Biochemist: A phenylalanine stands out on one helix of this site, among methionines, prolines and charged side chains. The target is a bacterial TraR/DksA family transcriptional regulator: MNKEERALLKQKIIDTIQQTREEIRHLEDATQPIAPENAIGRVSRMDAINNKSVSEATLRSAKKKLSNLEAALTKVDLPEFGICVRCKQAIPPARLMFMPQSNRCVRCAER

The starting binder is an antibody Fv: VH: EVTLKESGPALVKPTQTLTLTCTFSGFPNFELLGGVGWIRQPPGKALEWLANITSSNNKFYNPSLKNRLTISKDTSKNQVVLTMTNMDPVDTATYYCARMKDLRPDVWGQGTMVTVSS VL: DIQMTQSPSSLSASVGDRVTITCLASEDIYGELAWYQQKPGKAPKLLIYAADKLESGVPSRFSGSGSGTDYTLTISSLQPEDFATYYCQQLYWFPLTFGGGTKVEIK

HC and LC denote its heavy and light chains, each numbered sequentially rather than by an antibody scheme.

Structural biologist: The structures, and every verdict on whether binding rises, falls or holds, are computed rather than measured.

Biochemist: Tell me what LC p.Leu96Lys, in CDR-L3, does to affinity for the target.

Structural biologist: It lowers predicted affinity. Neither side chain touches the target consistently, so direct contacts don't explain this. Elsewhere, LC Trp93 loses target Ala94, while LC Tyr49 picks up target Glu110. The starting design remains the current lead.

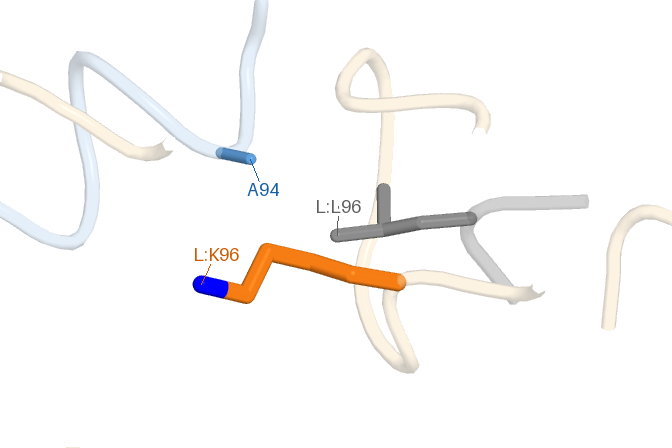
LC p.Leu96Lys with target Ala94, showing the old side chain in gray, the new one in orange and the target in blue. The close-ups each come from a single predicted structure, whose polar contacts are dashed; the text counts only contacts that most of the models share.

Biochemist: Is the nearby LC p.Phe94Tyr variant worth pursuing for binding?

Structural biologist: Not for binding, which is predicted to stay about the same. Either ring rests against target Ala94, and the added hydroxyl finds no target partner. HC Met100 gains contact with target Phe98 without evident benefit, so the edit isn't kept.

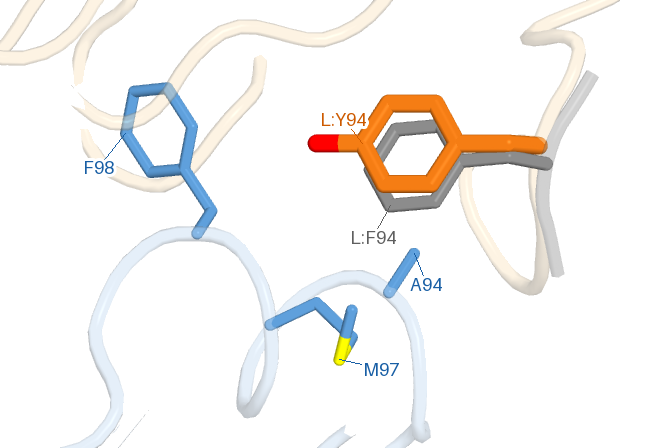
LC p.Phe94Tyr with target Ala94, Met97 and Phe98.

Biochemist: Characterise the binding outcome of LC p.Trp93Lys, in the same loop.

Structural biologist: Improved binding, as modelled, making this the current lead. Tryptophan lies against target Glu5, Pro93, Ala94 and Met97, whereas lysine keeps only Pro93. Meanwhile, LC Tyr49 trades target Val106 for packing and a hydrogen bond with target Glu110. Removing the bulky ring may let the antibody settle more favorably.

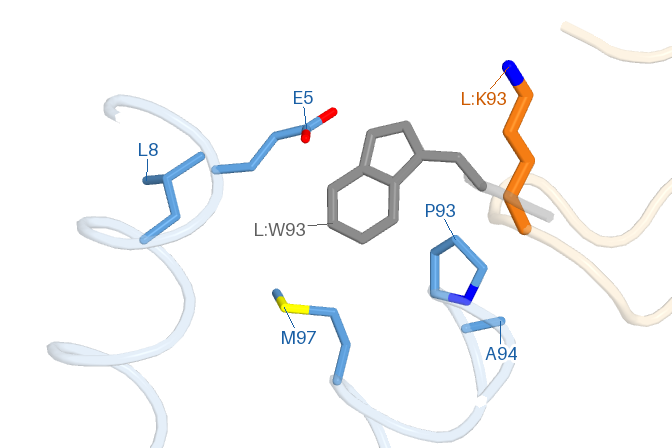
LC p.Trp93Lys with target Glu5, Leu8, Pro93, Ala94 and Met97.

Biochemist: Tell me whether LC p.Ala50Trp, in CDR-L2, affects how the antibody binds.

Structural biologist: It seems to: predicted binding weakens, so alanine stays. Its backbone hydrogen bond to target Arg107 gives way to tryptophan packing against target Val106, Arg107 and Glu110. LC Asp52 loses its salt bridge to Arg107, and LC Tyr49 loses Glu110. Although LC Lys93 gains a salt bridge to target Glu5, the large ring probably crowds its neighbours.

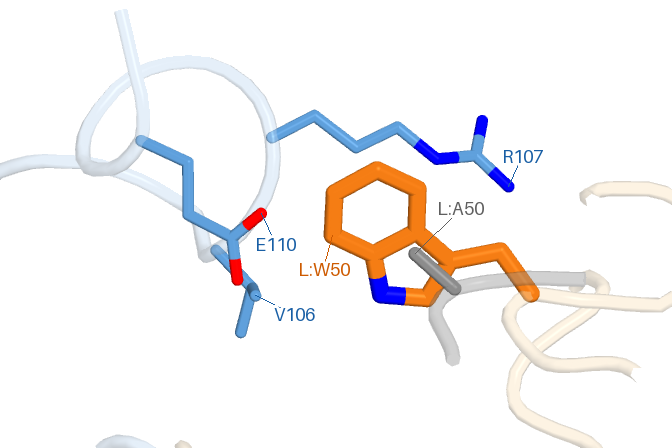
LC p.Ala50Trp with target Val106, Arg107 and Glu110.

Biochemist: What does the framework edit LC p.Tyr49Arg do to affinity?

Structural biologist: It is predicted to lower it, and isn't kept. Arginine still lies against target Glu110, replacing tyrosine's hydrogen bond with a salt bridge, while HC Asp102 loses target Val106. A complementary charge apparently cannot make up for the aromatic ring.

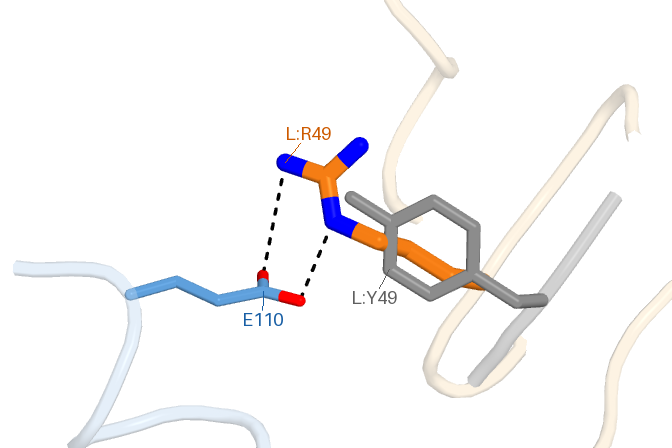
LC p.Tyr49Arg with target Glu110.

Biochemist: Is HC p.Leu103Phe, in CDR-H3, worth pursuing?

Structural biologist: No, it is predicted to bind far worse. Leucine nestles against target Ala94, Arg95 and Phe98. The phenylalanine variant cannot be placed reliably on the target, so its contacts are unknown. I infer a snug space that accepts a branched aliphatic side chain but not a larger, rigid ring. Leucine stays.

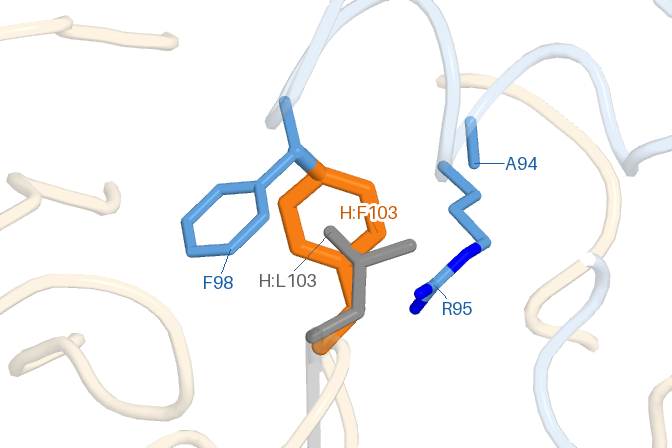
HC p.Leu103Phe with target Ala94, Arg95 and Phe98.

Biochemist: Characterise the outcome of LC p.Lys93Ile, back in CDR-L3.

Structural biologist: Essentially unchanged binding is predicted, so lysine stays. Both side chains touch target Pro93, and HC Ser55 adds a hydrogen bond to target Lys65. This suggests the earlier gain comes from removing tryptophan rather than adding a positive charge.

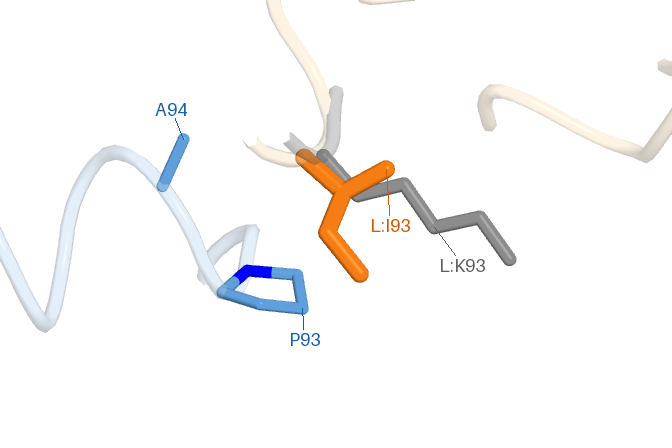
LC p.Lys93Ile with target Pro93 and Ala94.

Biochemist: Does LC p.Tyr49Phe affect binding?

Structural biologist: It doesn't appear to in the predictions, and tyrosine is retained. Phenylalanine gives up the hydrogen bond to target Glu110 but lies against both that residue and target Val106. HC Ser55 again reaches target Lys65. Taken with the arginine trial, the ring seems to matter more than its hydroxyl.

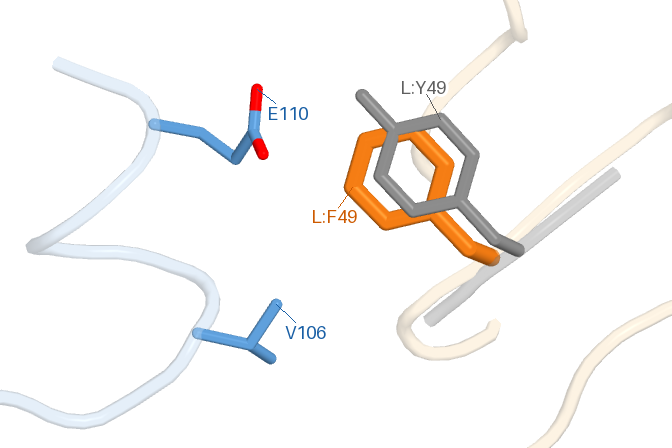
LC p.Tyr49Phe with target Val106 and Glu110.

Biochemist: Tell me what HC p.Asn29Asp, in CDR-H1, does to affinity.

Structural biologist: It leaves computed affinity about the same. The similarly shaped aspartate preserves the hydrogen bond to target Thr58 and adds packing there, as does HC Glu31. HC Ser55 also bonds to target Lys65. The charge seems tolerated but unrewarded, and the current lead stands.

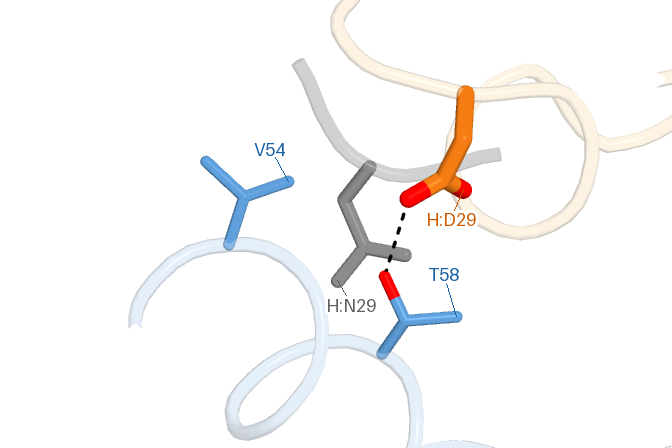
HC p.Asn29Asp with target Val54 and Thr58, the old binder superimposed on the new pose.

Biochemist: Is HC p.Ser56Phe in CDR-H2, combined with HC p.Arg104Glu in CDR-H3, worth pursuing?

Structural biologist: No, the pair is expected to bind worse, and neither is kept. Phenylalanine replaces serine's hydrogen bond to target Lys65 with packing against target Thr20, Ala62 and Lys65. The charge reversal moves HC position 104's salt bridge from target Glu110 to target Arg111. HC Lys101, HC Asp102 and LC Tyr49 also engage Arg111, with the tyrosine leaving Glu110. Either edit, or both, could be responsible.

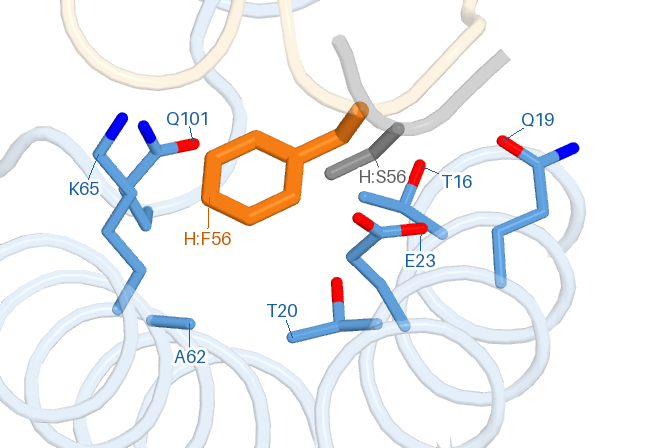
HC p.Ser56Phe with target residues including Thr20, Glu23, Ala62 and Lys65.

Biochemist: Characterise HC p.Leu32Ala in CDR-H1 together with LC p.Lys53Ile in CDR-L2.

Structural biologist: Improved predicted binding, so both enter the current lead. The leucine has no stable target contact, while alanine just grazes target Val54 and Thr58. The lysine puts a positive charge near target Arg107, whereas isoleucine rests against it uncharged. Relieving repulsion is a plausible explanation, but this trial cannot separate the edits.

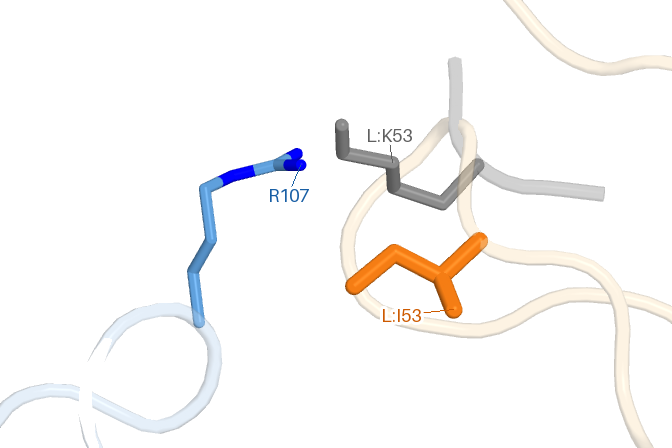
LC p.Lys53Ile with target Arg107.

Biochemist: Tell me whether HC p.Gly35Ala, in CDR-H1, affects binding.

Structural biologist: It seems to: modelled binding improves, and the edit is carried forward. Glycine makes no lasting target contact, but alanine's methyl meets target Phe98, probably filling a small gap beside the ring. HC Asn58 also switches its hydrogen bonding from target Thr16 to target Lys12 and the backbone of target Met97.

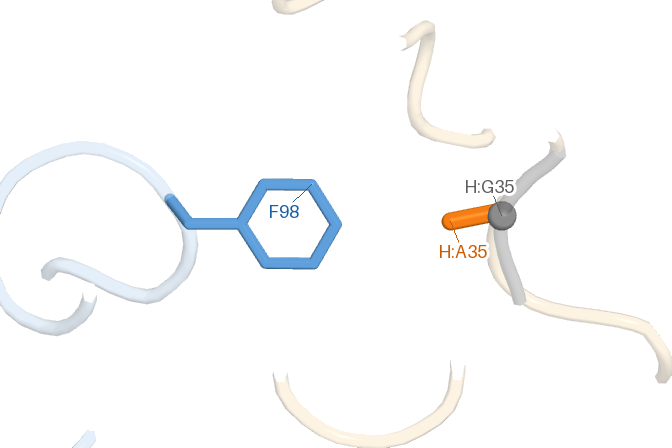
HC p.Gly35Ala with target Phe98.

Biochemist: What does HC p.Ser55Asn, in CDR-H2, do to affinity?

Structural biologist: It lowers predicted affinity, so serine stays. In the current lead, serine hydrogen-bonds to target Glu23; the longer asparagine bonds to target Lys65 instead. HC Glu31 loses packing against target His26 and Leu27, and HC Asn58 exchanges its bond to target Lys12 for one to Thr16. The short hydroxyl may help position both loops.

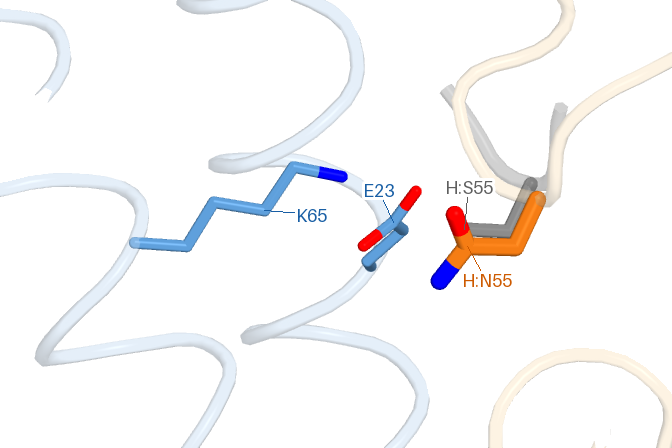
HC p.Ser55Asn with target Glu23 and Lys65.

Biochemist: Is HC p.Ser55Gly worth pursuing?

Structural biologist: No, it is also predicted to bind worse and is set aside. Glycine only brushes target Glu23, without the hydrogen bond. HC Asn29 loses its bond to target Ser55, and HC Glu31 loses target His26, although HC Ser56 and HC Asn58 gain bonds to target Thr20 and Thr16, respectively. Both replacements forfeit the Glu23 bond, suggesting that it matters.

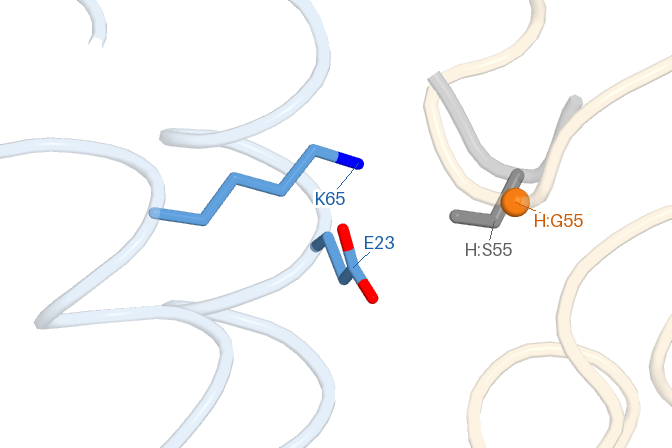
HC p.Ser55Gly with target Glu23 and Lys65.

Biochemist: Characterise LC p.Ala50Trp on the current lead as it now stands.

Structural biologist: Impaired binding is again predicted, so alanine remains. This time the backbone bond to target Arg107 survives as the ring meets target Val106 and Glu110. However, HC Arg104 loses its salt bridge to Glu110, HC Leu103 loses target Arg95, and HC Asp102 loses target Met99. In both backgrounds, the added bulk seems to cost contacts elsewhere.

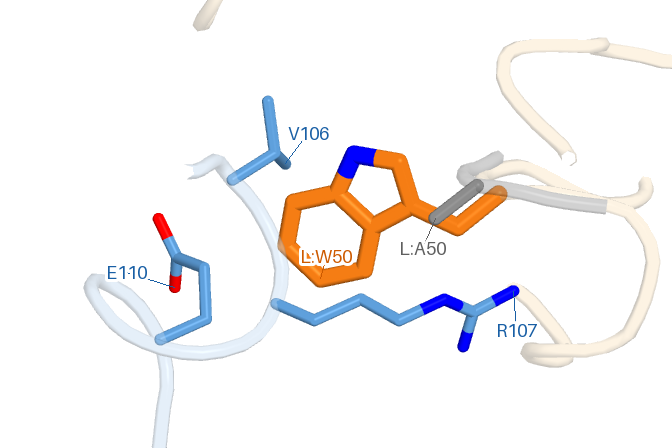
LC p.Ala50Trp with target Val106, Arg107 and Glu110.

Biochemist: Does LC p.Ile53Gln, in the same loop, affect binding?

Structural biologist: It doesn't appear to, as modelled, and isoleucine stays. Glutamine only skims target Arg107, where isoleucine packs against it. That packing therefore looks dispensable; what the two share is the absence of a positive charge.

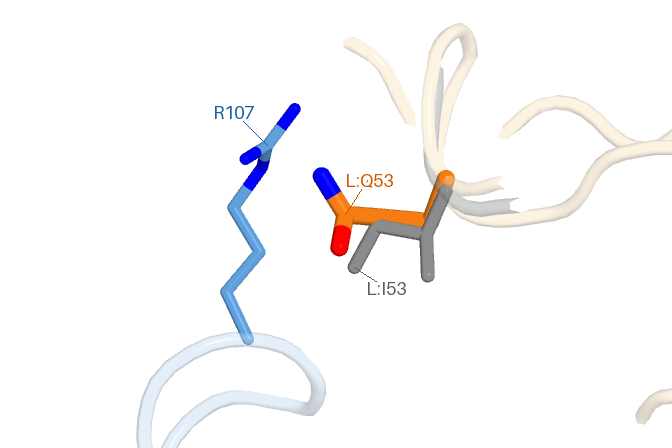
LC p.Ile53Gln with target Arg107.

Biochemist: Tell me what HC p.Asn58Thr, in CDR-H2, does to affinity.

Structural biologist: It lowers computed affinity and isn't kept. Threonine still touches target Lys12 but lacks asparagine's hydrogen bonds to that residue and to the backbone of target Met97. HC Asp102 also loses target Met99. The longer amide, with its separate donor and acceptor, probably spans partners that one hydroxyl cannot.

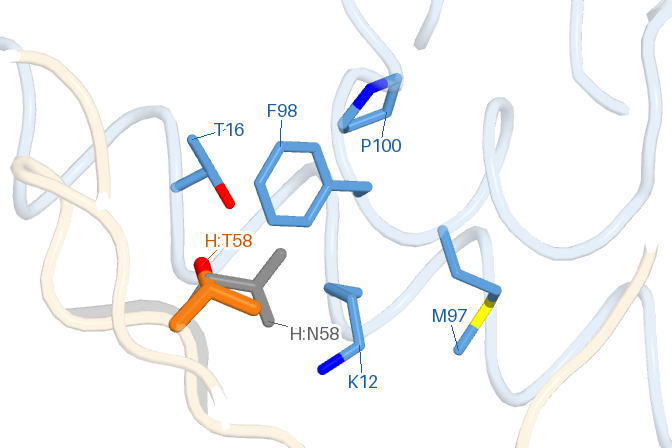
HC p.Asn58Thr with target Lys12, Thr16, Met97, Phe98 and Pro100.

Biochemist: Which design comes out best overall?

Structural biologist: The one carrying HC p.Leu32Ala, HC p.Gly35Ala, LC p.Lys53Ile and LC p.Trp93Lys. It is predicted to bind far better than the start, with a confidently modelled interface. Its sequence is: VH: EVTLKESGPALVKPTQTLTLTCTFSGFPNFEALGAVGWIRQPPGKALEWLANITSSNNKFYNPSLKNRLTISKDTSKNQVVLTMTNMDPVDTATYYCARMKDLRPDVWGQGTMVTVSS VL: DIQMTQSPSSLSASVGDRVTITCLASEDIYGELAWYQQKPGKAPKLLIYAADILESGVPSRFSGSGSGTDYTLTISSLQPEDFATYYCQQLYKFPLTFGGGTKVEIK

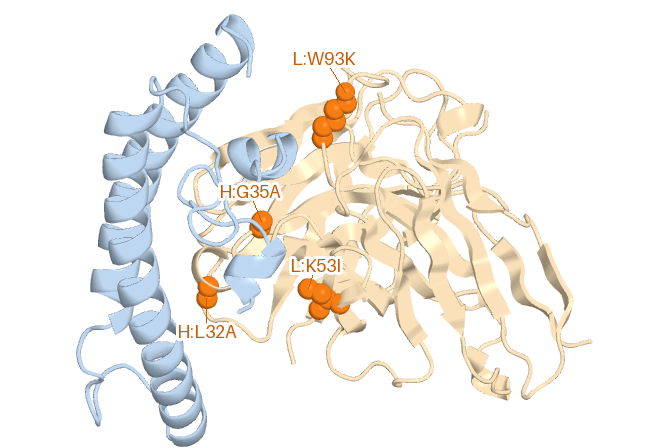
The whole final complex, with the target pale blue, the binder pale orange and side chains that differ from the start as orange spheres.

Biochemist: So what does this target want from a binder?

Structural biologist: The predictions favor closely fitted hydrophobic groups around target Phe98 and Ala94: leucine at HC 103, alanine at HC 35, and phenylalanine or tyrosine at LC 94. HC Phe60 and LC Tyr92 also line this stretch, though no trial varies them. Nearby, they favor polar side chains of the right reach, with HC Ser55 bonding to target Glu23 and HC Asn58 linking target Lys12 and Met97.

Around target Arg107 and Glu110, they favor an aromatic ring at LC 49 and a small residue at LC 50, with salt bridges from LC Asp52 and HC Arg104 left intact. An uncharged LC 53 and a small HC 32 may help, though that gain comes only as a pair. LC 93 accepts lysine or isoleucine. The predictions argue against tryptophan at LC 50 or LC 93, arginine at LC 49, lysine at LC 96 and, above all, phenylalanine at HC 103.